Designing a minibinder for a UspA domain protein

The binder covers a surface made of an exposed β-strand, a neighbouring helix and nearby loops on the UspA domain-containing protein from Eggerthellaceae. The 67-residue starting design pairs its second strand with that target strand and lays a helix alongside.

Target sequence: MGIGGRRVFAALDETPAREAVARAALELAEDSGGHLLFGHIADALSREAAMTDLEALRRSAEERLEHHLADVLKAARGSRRLASFELIVEAGPAAQTVVRSLMLPFEPDLVVCGRCREARLHCRIATGVGAALLRAAPCSVLIVEGARRNGRA

Starting binder: MDRFHPKMYEYEAPDGTKLYFFDFPPPDGEKESKENREREEDVRKEIKKFMRRRSKEEDEDKEEKED

Computed backbone of the complex, before any changes:
Amino acid sequence: MGIGGRRVFAALDETPAREAVARAALELAEDSGGHLLFGHIADALSREAAMTDLEALRRSAEERLEHHLADVLKAARGSRRLASFELIVEAGPAAQTVVRSLMLPFEPDLVVCGRCREARLHCRIATGVGAALLRAAPCSVLIVEGARRNGRA
Amino acid sequence: MDRFHPKMYEYEAPDGTKLYFFDFPPPDGEKESKENREREEDVRKEIKKFMRRRSKEEDEDKEEKED
Repeated sequence: MGIGGRRVFAALDETPAREAVARAALELAEDSGGHLLFGHIADALSREAAMTDLEALRRSAEERLEHHLADVLKAARGSRRLASFELIVEAGPAAQTVVRSLMLPFEPDLVVCGRCREARLHCRIATGVGAALLRAAPCSVLIVEGARRNGRA
Repeated sequence: MDRFHPKMYEYEAPDGTKLYFFDFPPPDGEKESKENREREEDVRKEIKKFMRRRSKEEDEDKEEKED
């Protein structure tokens, strides 16, 4: 089970914290020579989902993620320190799908997910994904909160 | 400590990034093995190393002391 080290699952969303989550998970997986899964659920309950089919929804979400995380994905794909790396994007009810289709089948040793600190932006970890991961993870969970750029007034 | 009351560790880097690490005990009724304990300790050690590394990369002030 463990010659390659830890199995790290990162649940990525489309908030500004996504890059911090991805980079933390990558570094932690590399530190152990481990396995890394980046997972994202294209939300079947979104307005976008009402306007297209699930495969198109999934593809569009994957393209956005590839675009916004291009640098970290390139680093993960080119990493000589990882035993494995995958990016998996599925469509479905976000909380249920992330647990049943991504996290549990991967059997992680560490789960990483994000939290948005900027209340004025109405960032929503409260989509239930973070709570579902905390309730269902078979291992410890790391929450990454985005940095404040300046603490000064 | 149980799943409702995990041990939580909070880490803050100089750039303001916060990490919250939730350390869950094994589910009730399952015997905690040496392998599980060692795995969890290794995860905590890796988190500490990660936080120290980010502090040194982001911090030009040398105020931090590692333990």

All structures and binding outcomes here are computer predictions, based on how a model rates the interface, and none has been measured. Each round makes one or more swaps in the baseline, the best design up to that point.

1. What does L19G do to the binder's strand, where L19 rests against target V144? The swap is predicted to destabilize the complex and is dropped. The model cannot place this variant with confidence, so its contacts are unknown. Glycine has no side chain and a very flexible backbone, which may loosen the pairing strand.

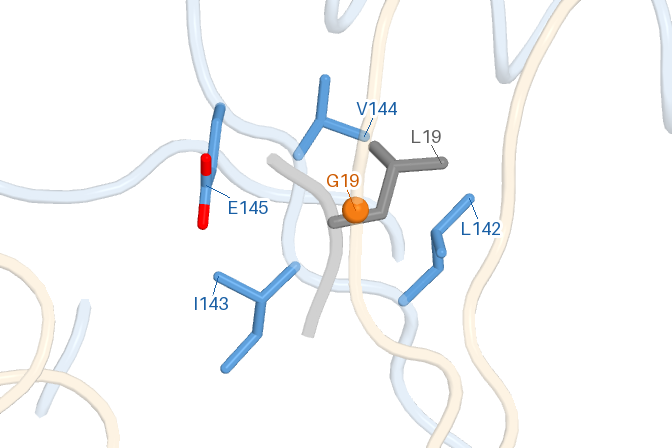
L19G beside target L142 to E145, with the old side chain in gray, the new residue in orange and the target in blue. The close-ups each come from a single predicted structure, whose polar contacts are dashed; the text counts only contacts that most of the models share.

2. Binder Y20 pairs its backbone with target I143, touches I143 and E145, and hydrogen-bonds to E145; how does Y20W compare? Predicted binding is about the same, and the baseline stays. Tryptophan keeps the pairing and both neighbours and reaches target R115, but loses the E145 hydrogen bond. Binder I47 and F50 also leave target L28, so gains and losses may cancel.

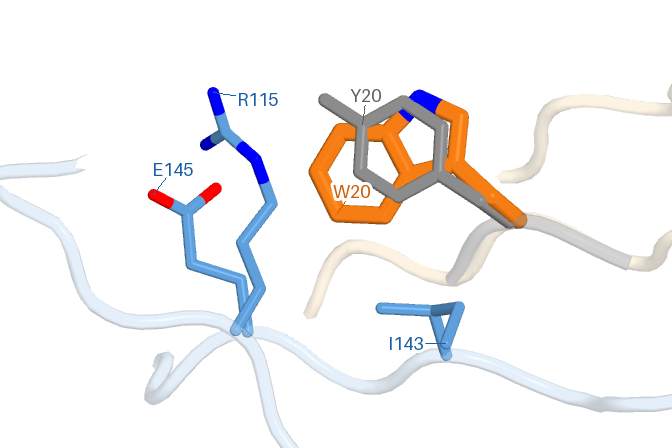
Y20W with target R115, I143 and E145.

3. How does L19A fare, putting a methyl group in place of the leucine side chain that touches target V144? It makes a far better predicted binder and becomes the baseline. A19 only grazes target L142, I143 and V144, while the binder's helix adjusts: E46 meets target D31, and F50 trades target L28 for R23. Alanine may let the binder settle more comfortably than leucine does, without the flexibility of glycine.

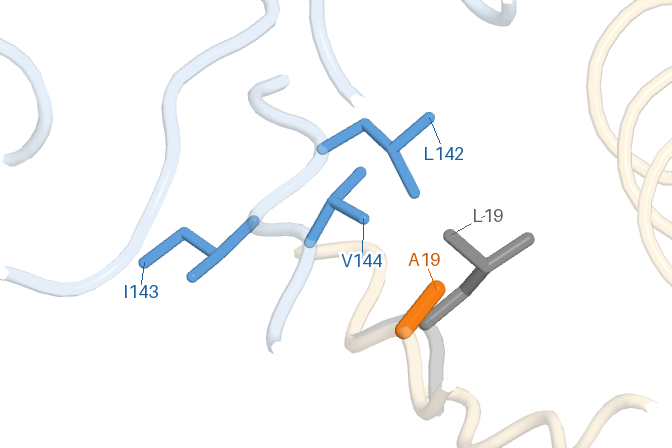
L19A with target L142, I143 and V144.

4. Binder F50 lies against R23, A24 and E27 of the target helix; what follows from F50W? The result is a poorer predicted binder, so phenylalanine stays. Tryptophan still contacts target A24 and E27 but exchanges R23 for V144. Its larger ring may fit less well over the small A24 side chain.

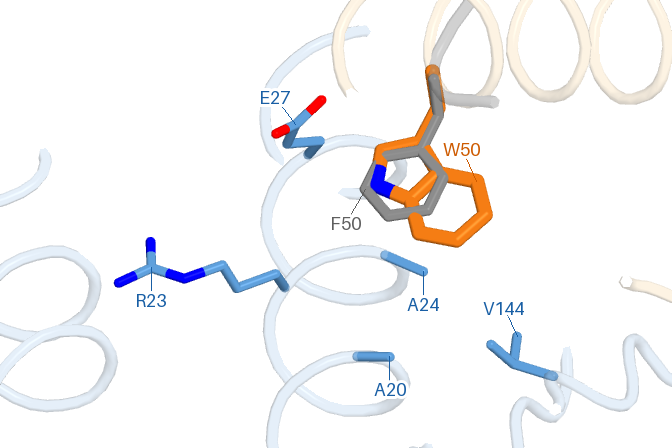
F50W with target A20, R23, A24, E27 and V144.

5. What about R3W with I47T, given that binder R3 hydrogen-bonds to the backbone of target L134 and A137, and binder I47 touches target L28 and L142? Together they are predicted to destabilize the complex greatly, and neither is kept. W3 finds no lasting partner, and T47 retains only L142. Losing either the loop's hydrogen bonds or the hydrophobic contact could matter, and this round cannot separate them.

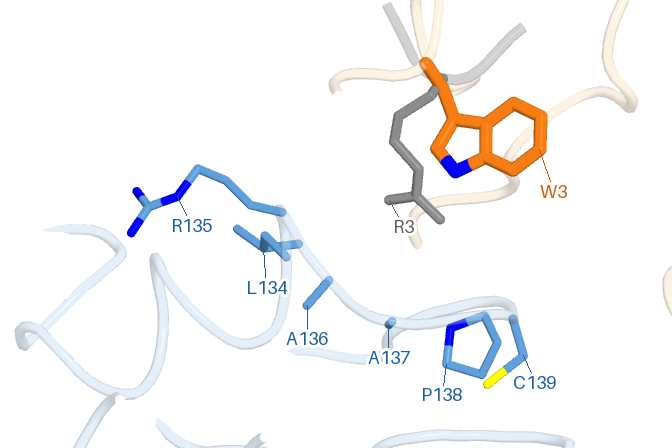
R3W beside the target stretch from L134 to C139.

6. Does E60S matter, in the binder's tail, where glutamate has no stable contact with the target? Predicted binding is essentially unchanged, and the baseline stands. Serine makes no lasting contact either, as expected for a position outside the interface.

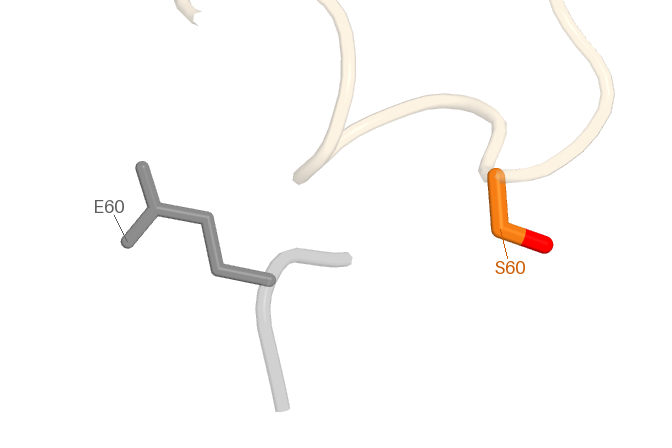
E60S, with the old binder overlaid on the new pose and no target residue close enough to draw.

7. In the binder's helix, V43 touches target R6 and R53 forms a salt bridge with target E27; what do V43G and R53E do together? They give a much poorer predicted binder and are discarded. Neither new residue holds a target contact. Glycine may weaken the helix, and glutamate may be repelled by the acidic E27, but each swap's share is unknown.

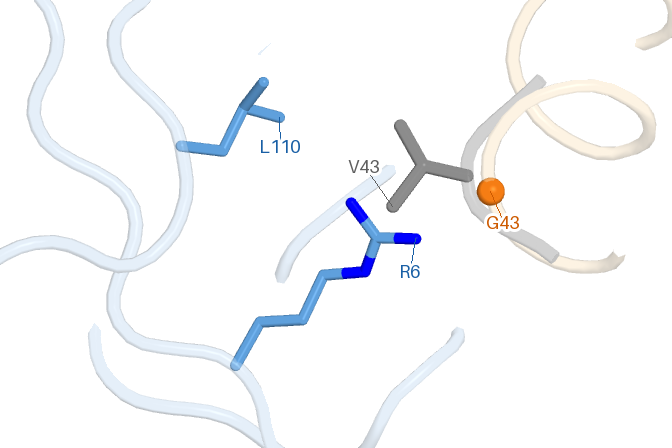
V43G with target R6 and L110.

8. Binder K18 pairs its backbone with target E145, and E40 in the binder's helix hydrogen-bonds to target S140; what comes of K18R with E40Q? The pair is predicted to stabilize the complex and joins L19A in the baseline. Both interactions persist, and R18 now sits near the like-charged target R117. These contacts do not explain the gain, and neither swap can be credited alone.

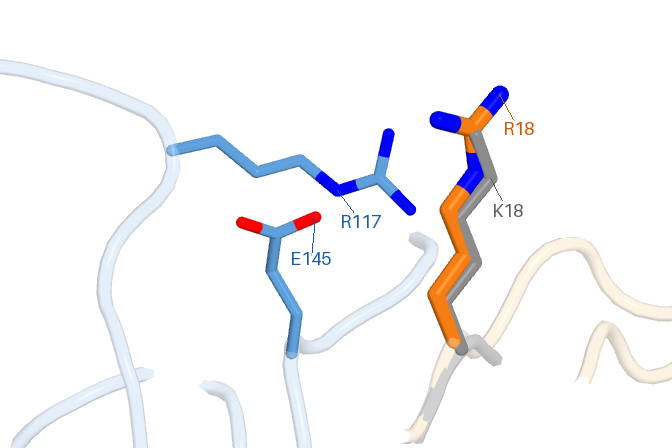
K18R with target R117 and E145.

9. In the binder's helix, E46 touches target D31 although both are negative; how does E46L perform? This variant is a poorer predicted binder and is set aside. Leucine contacts target R6, D31 and S32, but binder Q40, V43 and F50 lose their links to target S140, R6 and R23, respectively. Those shifts along the helix may outweigh any relief from charge repulsion.

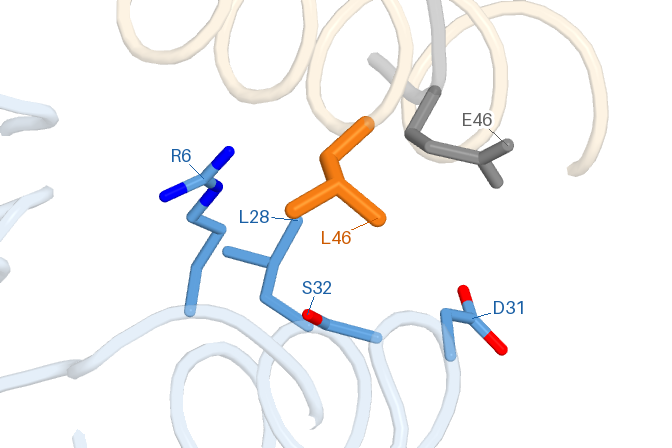
E46L with target R6, L28, D31 and S32, the old binder overlaid on the new pose.

10. What happens with I47T and E57Y, two helix positions where I47 touches target L28 and L142 and E57 has no regular partner? A large destabilization of the complex is predicted, and the baseline holds. T47 again loses L28, while Y57 stays unengaged. A smaller, polar residue on a hydrophobic patch is the likelier cause, though I47T is not tested alone.

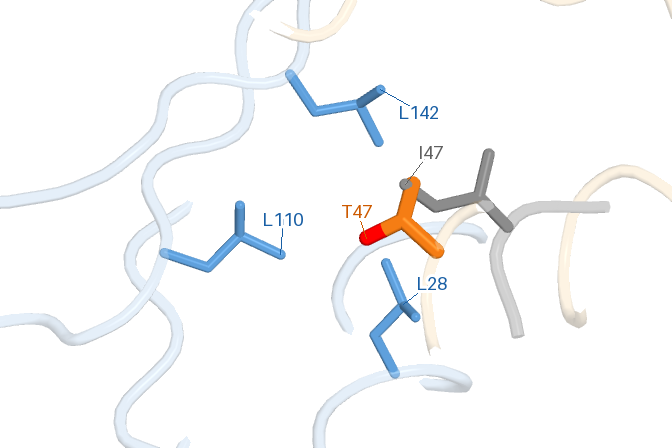
I47T with target L28, L110 and L142.

11. How does I47V compare, trimming one carbon from the side chain that meets target L28 and L142? Valine gives a poorer predicted binder, so isoleucine remains. V47 still reaches both leucines, although binder G16 loses its backbone hydrogen bond to target R117. The patch may need isoleucine's full volume as well as its hydrophobic character.

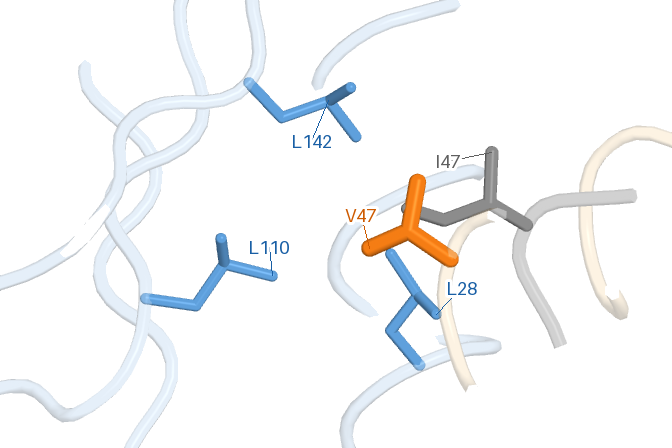
I47V with target L28, L110 and L142.

12. On the current baseline, binder F50 touches target A20, R23, A24 and E27; what does F50W do here? It is predicted to destabilize the complex strongly and is not kept. Tryptophan gains target L28 and a hydrogen bond to E27 but leaves A20 and R23. The added bond apparently does not make up for the ring's changed position on the target helix.

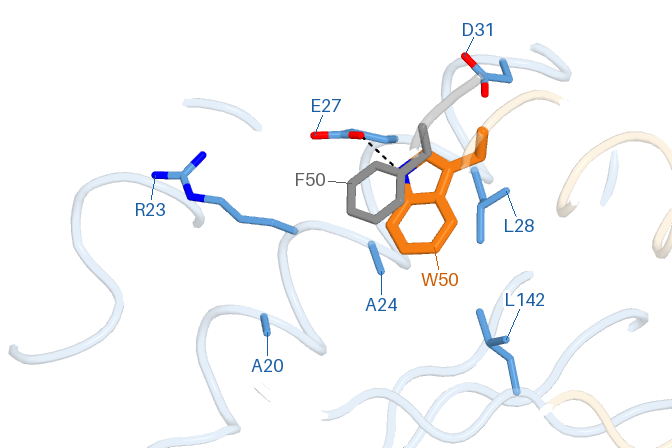
F50W with nearby target residues, including A20, R23, A24, E27 and L28.

13. Binder F24, in the loop after the pairing strand, only brushes target L134, C139, S140 and V141; what is the effect of F24K? A far poorer predicted binder results, leaving the baseline in place. Lysine contacts target C139 and S140 and hydrogen-bonds to the backbone of L134 and A137, while binder R3 loses its bonds to those same two residues. The lysine seems to displace the arginine, so its new contacts come at the expense of existing ones.

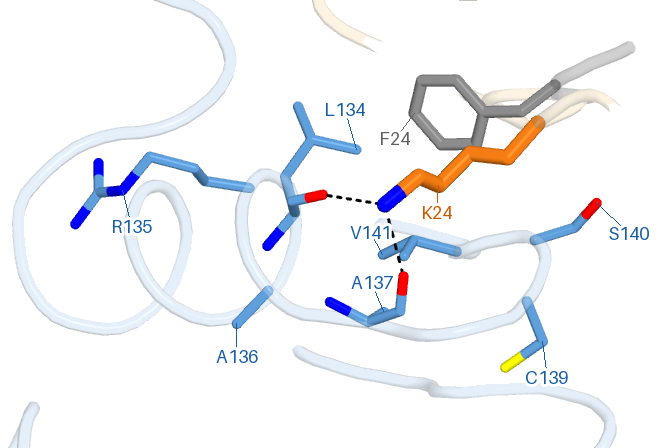
F24K with target L134 to A137 and C139 to V141.

14. What if E46L and F50W are combined, replacing the glutamate beside target D31 and the ring against target A20, R23, A24 and E27? The combination is predicted to destabilize the complex, and both swaps are dropped. L46 touches target D31 and S32, while W50 meets target A24, E27, L28 and L142 and hydrogen-bonds to E27. Binder Q40 and V43 lose their contacts as in round 9, suggesting a similar disturbance of the helix.

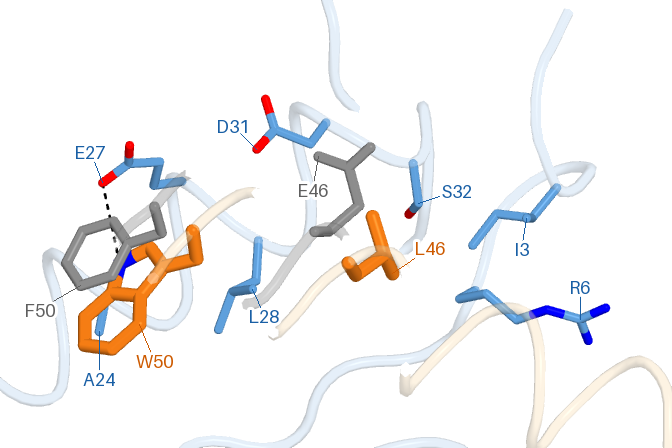
E46L and F50W with target residues including R6, A24, E27, L28, D31 and S32, the old binder overlaid on the new pose.

15. What does F4Y change, at a binder loop position next to R3 that has no persistent target contact? The design is neither a better nor a poorer predicted binder, and F4 stays. Tyrosine also remains free of the target, so its added hydroxyl probably has nothing to engage there.

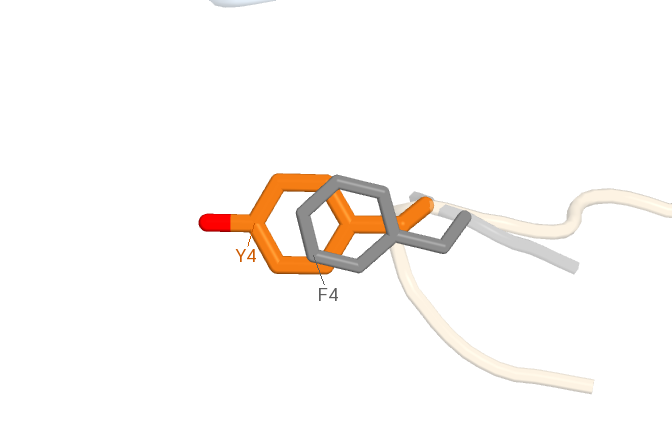
F4Y, with no target residue close enough to draw.

16. Binder N36 has no steady partner, while F50, farther along the helix, covers target A20, R23, A24 and E27; how do N36Q and F50W fare together? They make a much poorer predicted binder and are not carried forward. Q36 remains unengaged. W50 again trades A20 and R23 for target L28 and a hydrogen bond to E27, and binder R53 loses its salt bridge to E27. Earlier rounds point to tryptophan, though a contribution from N36Q cannot be excluded.

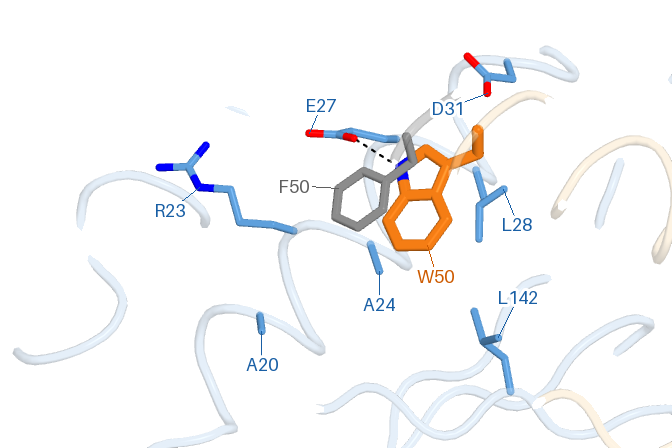
F50W among target A20, R23, A24, E27, L28, D31 and L142.

17. Binder R18 pairs with the backbone of target E145 near target R117, and binder V43 leans on target R6; what do R18N and V43N bring? They are predicted to destabilize the complex greatly, so the baseline is retained. N18 keeps the backbone pairing without the charge repulsion, and N43 hydrogen-bonds to R6. Asparagine's weak preference for strands and helices, or the loss of valine's nonpolar contact, may be responsible, but the two swaps cannot be separated.

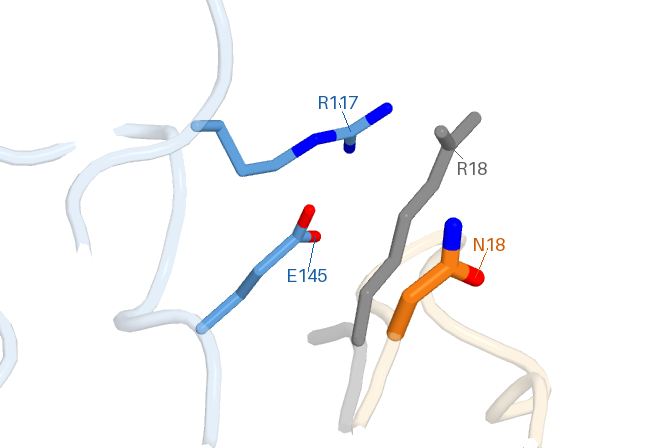
R18N with target R117 and E145.

The best design overall comes from round 8. It carries K18R, L19A and E40Q, has a confidently modelled interface, and is a far better predicted binder than the start.

Final binder: MDRFHPKMYEYEAPDGTRAYFFDFPPPDGEKESKENRERQEDVRKEIKKFMRRRSKEEDEDKEEKED

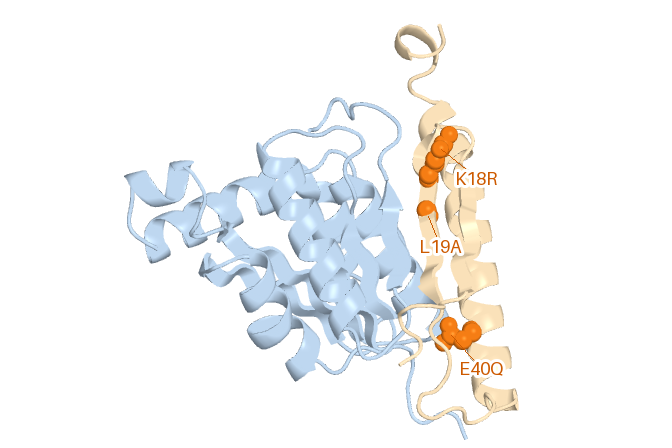
The final complex, with the target in pale blue, the binder in pale orange and the side chains that differ from the start as orange spheres.

Against this target, the predictions favor a binder strand whose residues 18, 20 and 22 pair with the backbone of target E145, I143 and V141. Binder F21 and F22 add aromatic contacts, and position 20 accepts tyrosine or tryptophan. At position 19, alanine is strongly favored over leucine, while glycine does worse than either. Binder R18 and Q40 are favored as a pair.

On the binder's helix, the predictions favor isoleucine at 47 against target L28 and L142, phenylalanine at 50 over target A24, and glutamate over leucine at 46. They also support keeping binder V43 against target R6, binder R53 opposite target E27, and binder R3 on the target backbone at L134 and A137, although that evidence comes mostly from paired swaps.

The changes to avoid are tryptophan at binder position 50, a smaller side chain at 47 and lysine at 24, all of which lower predicted binding. The swaps tried alone away from the interface, at binder positions 4 and 60, make little predicted difference.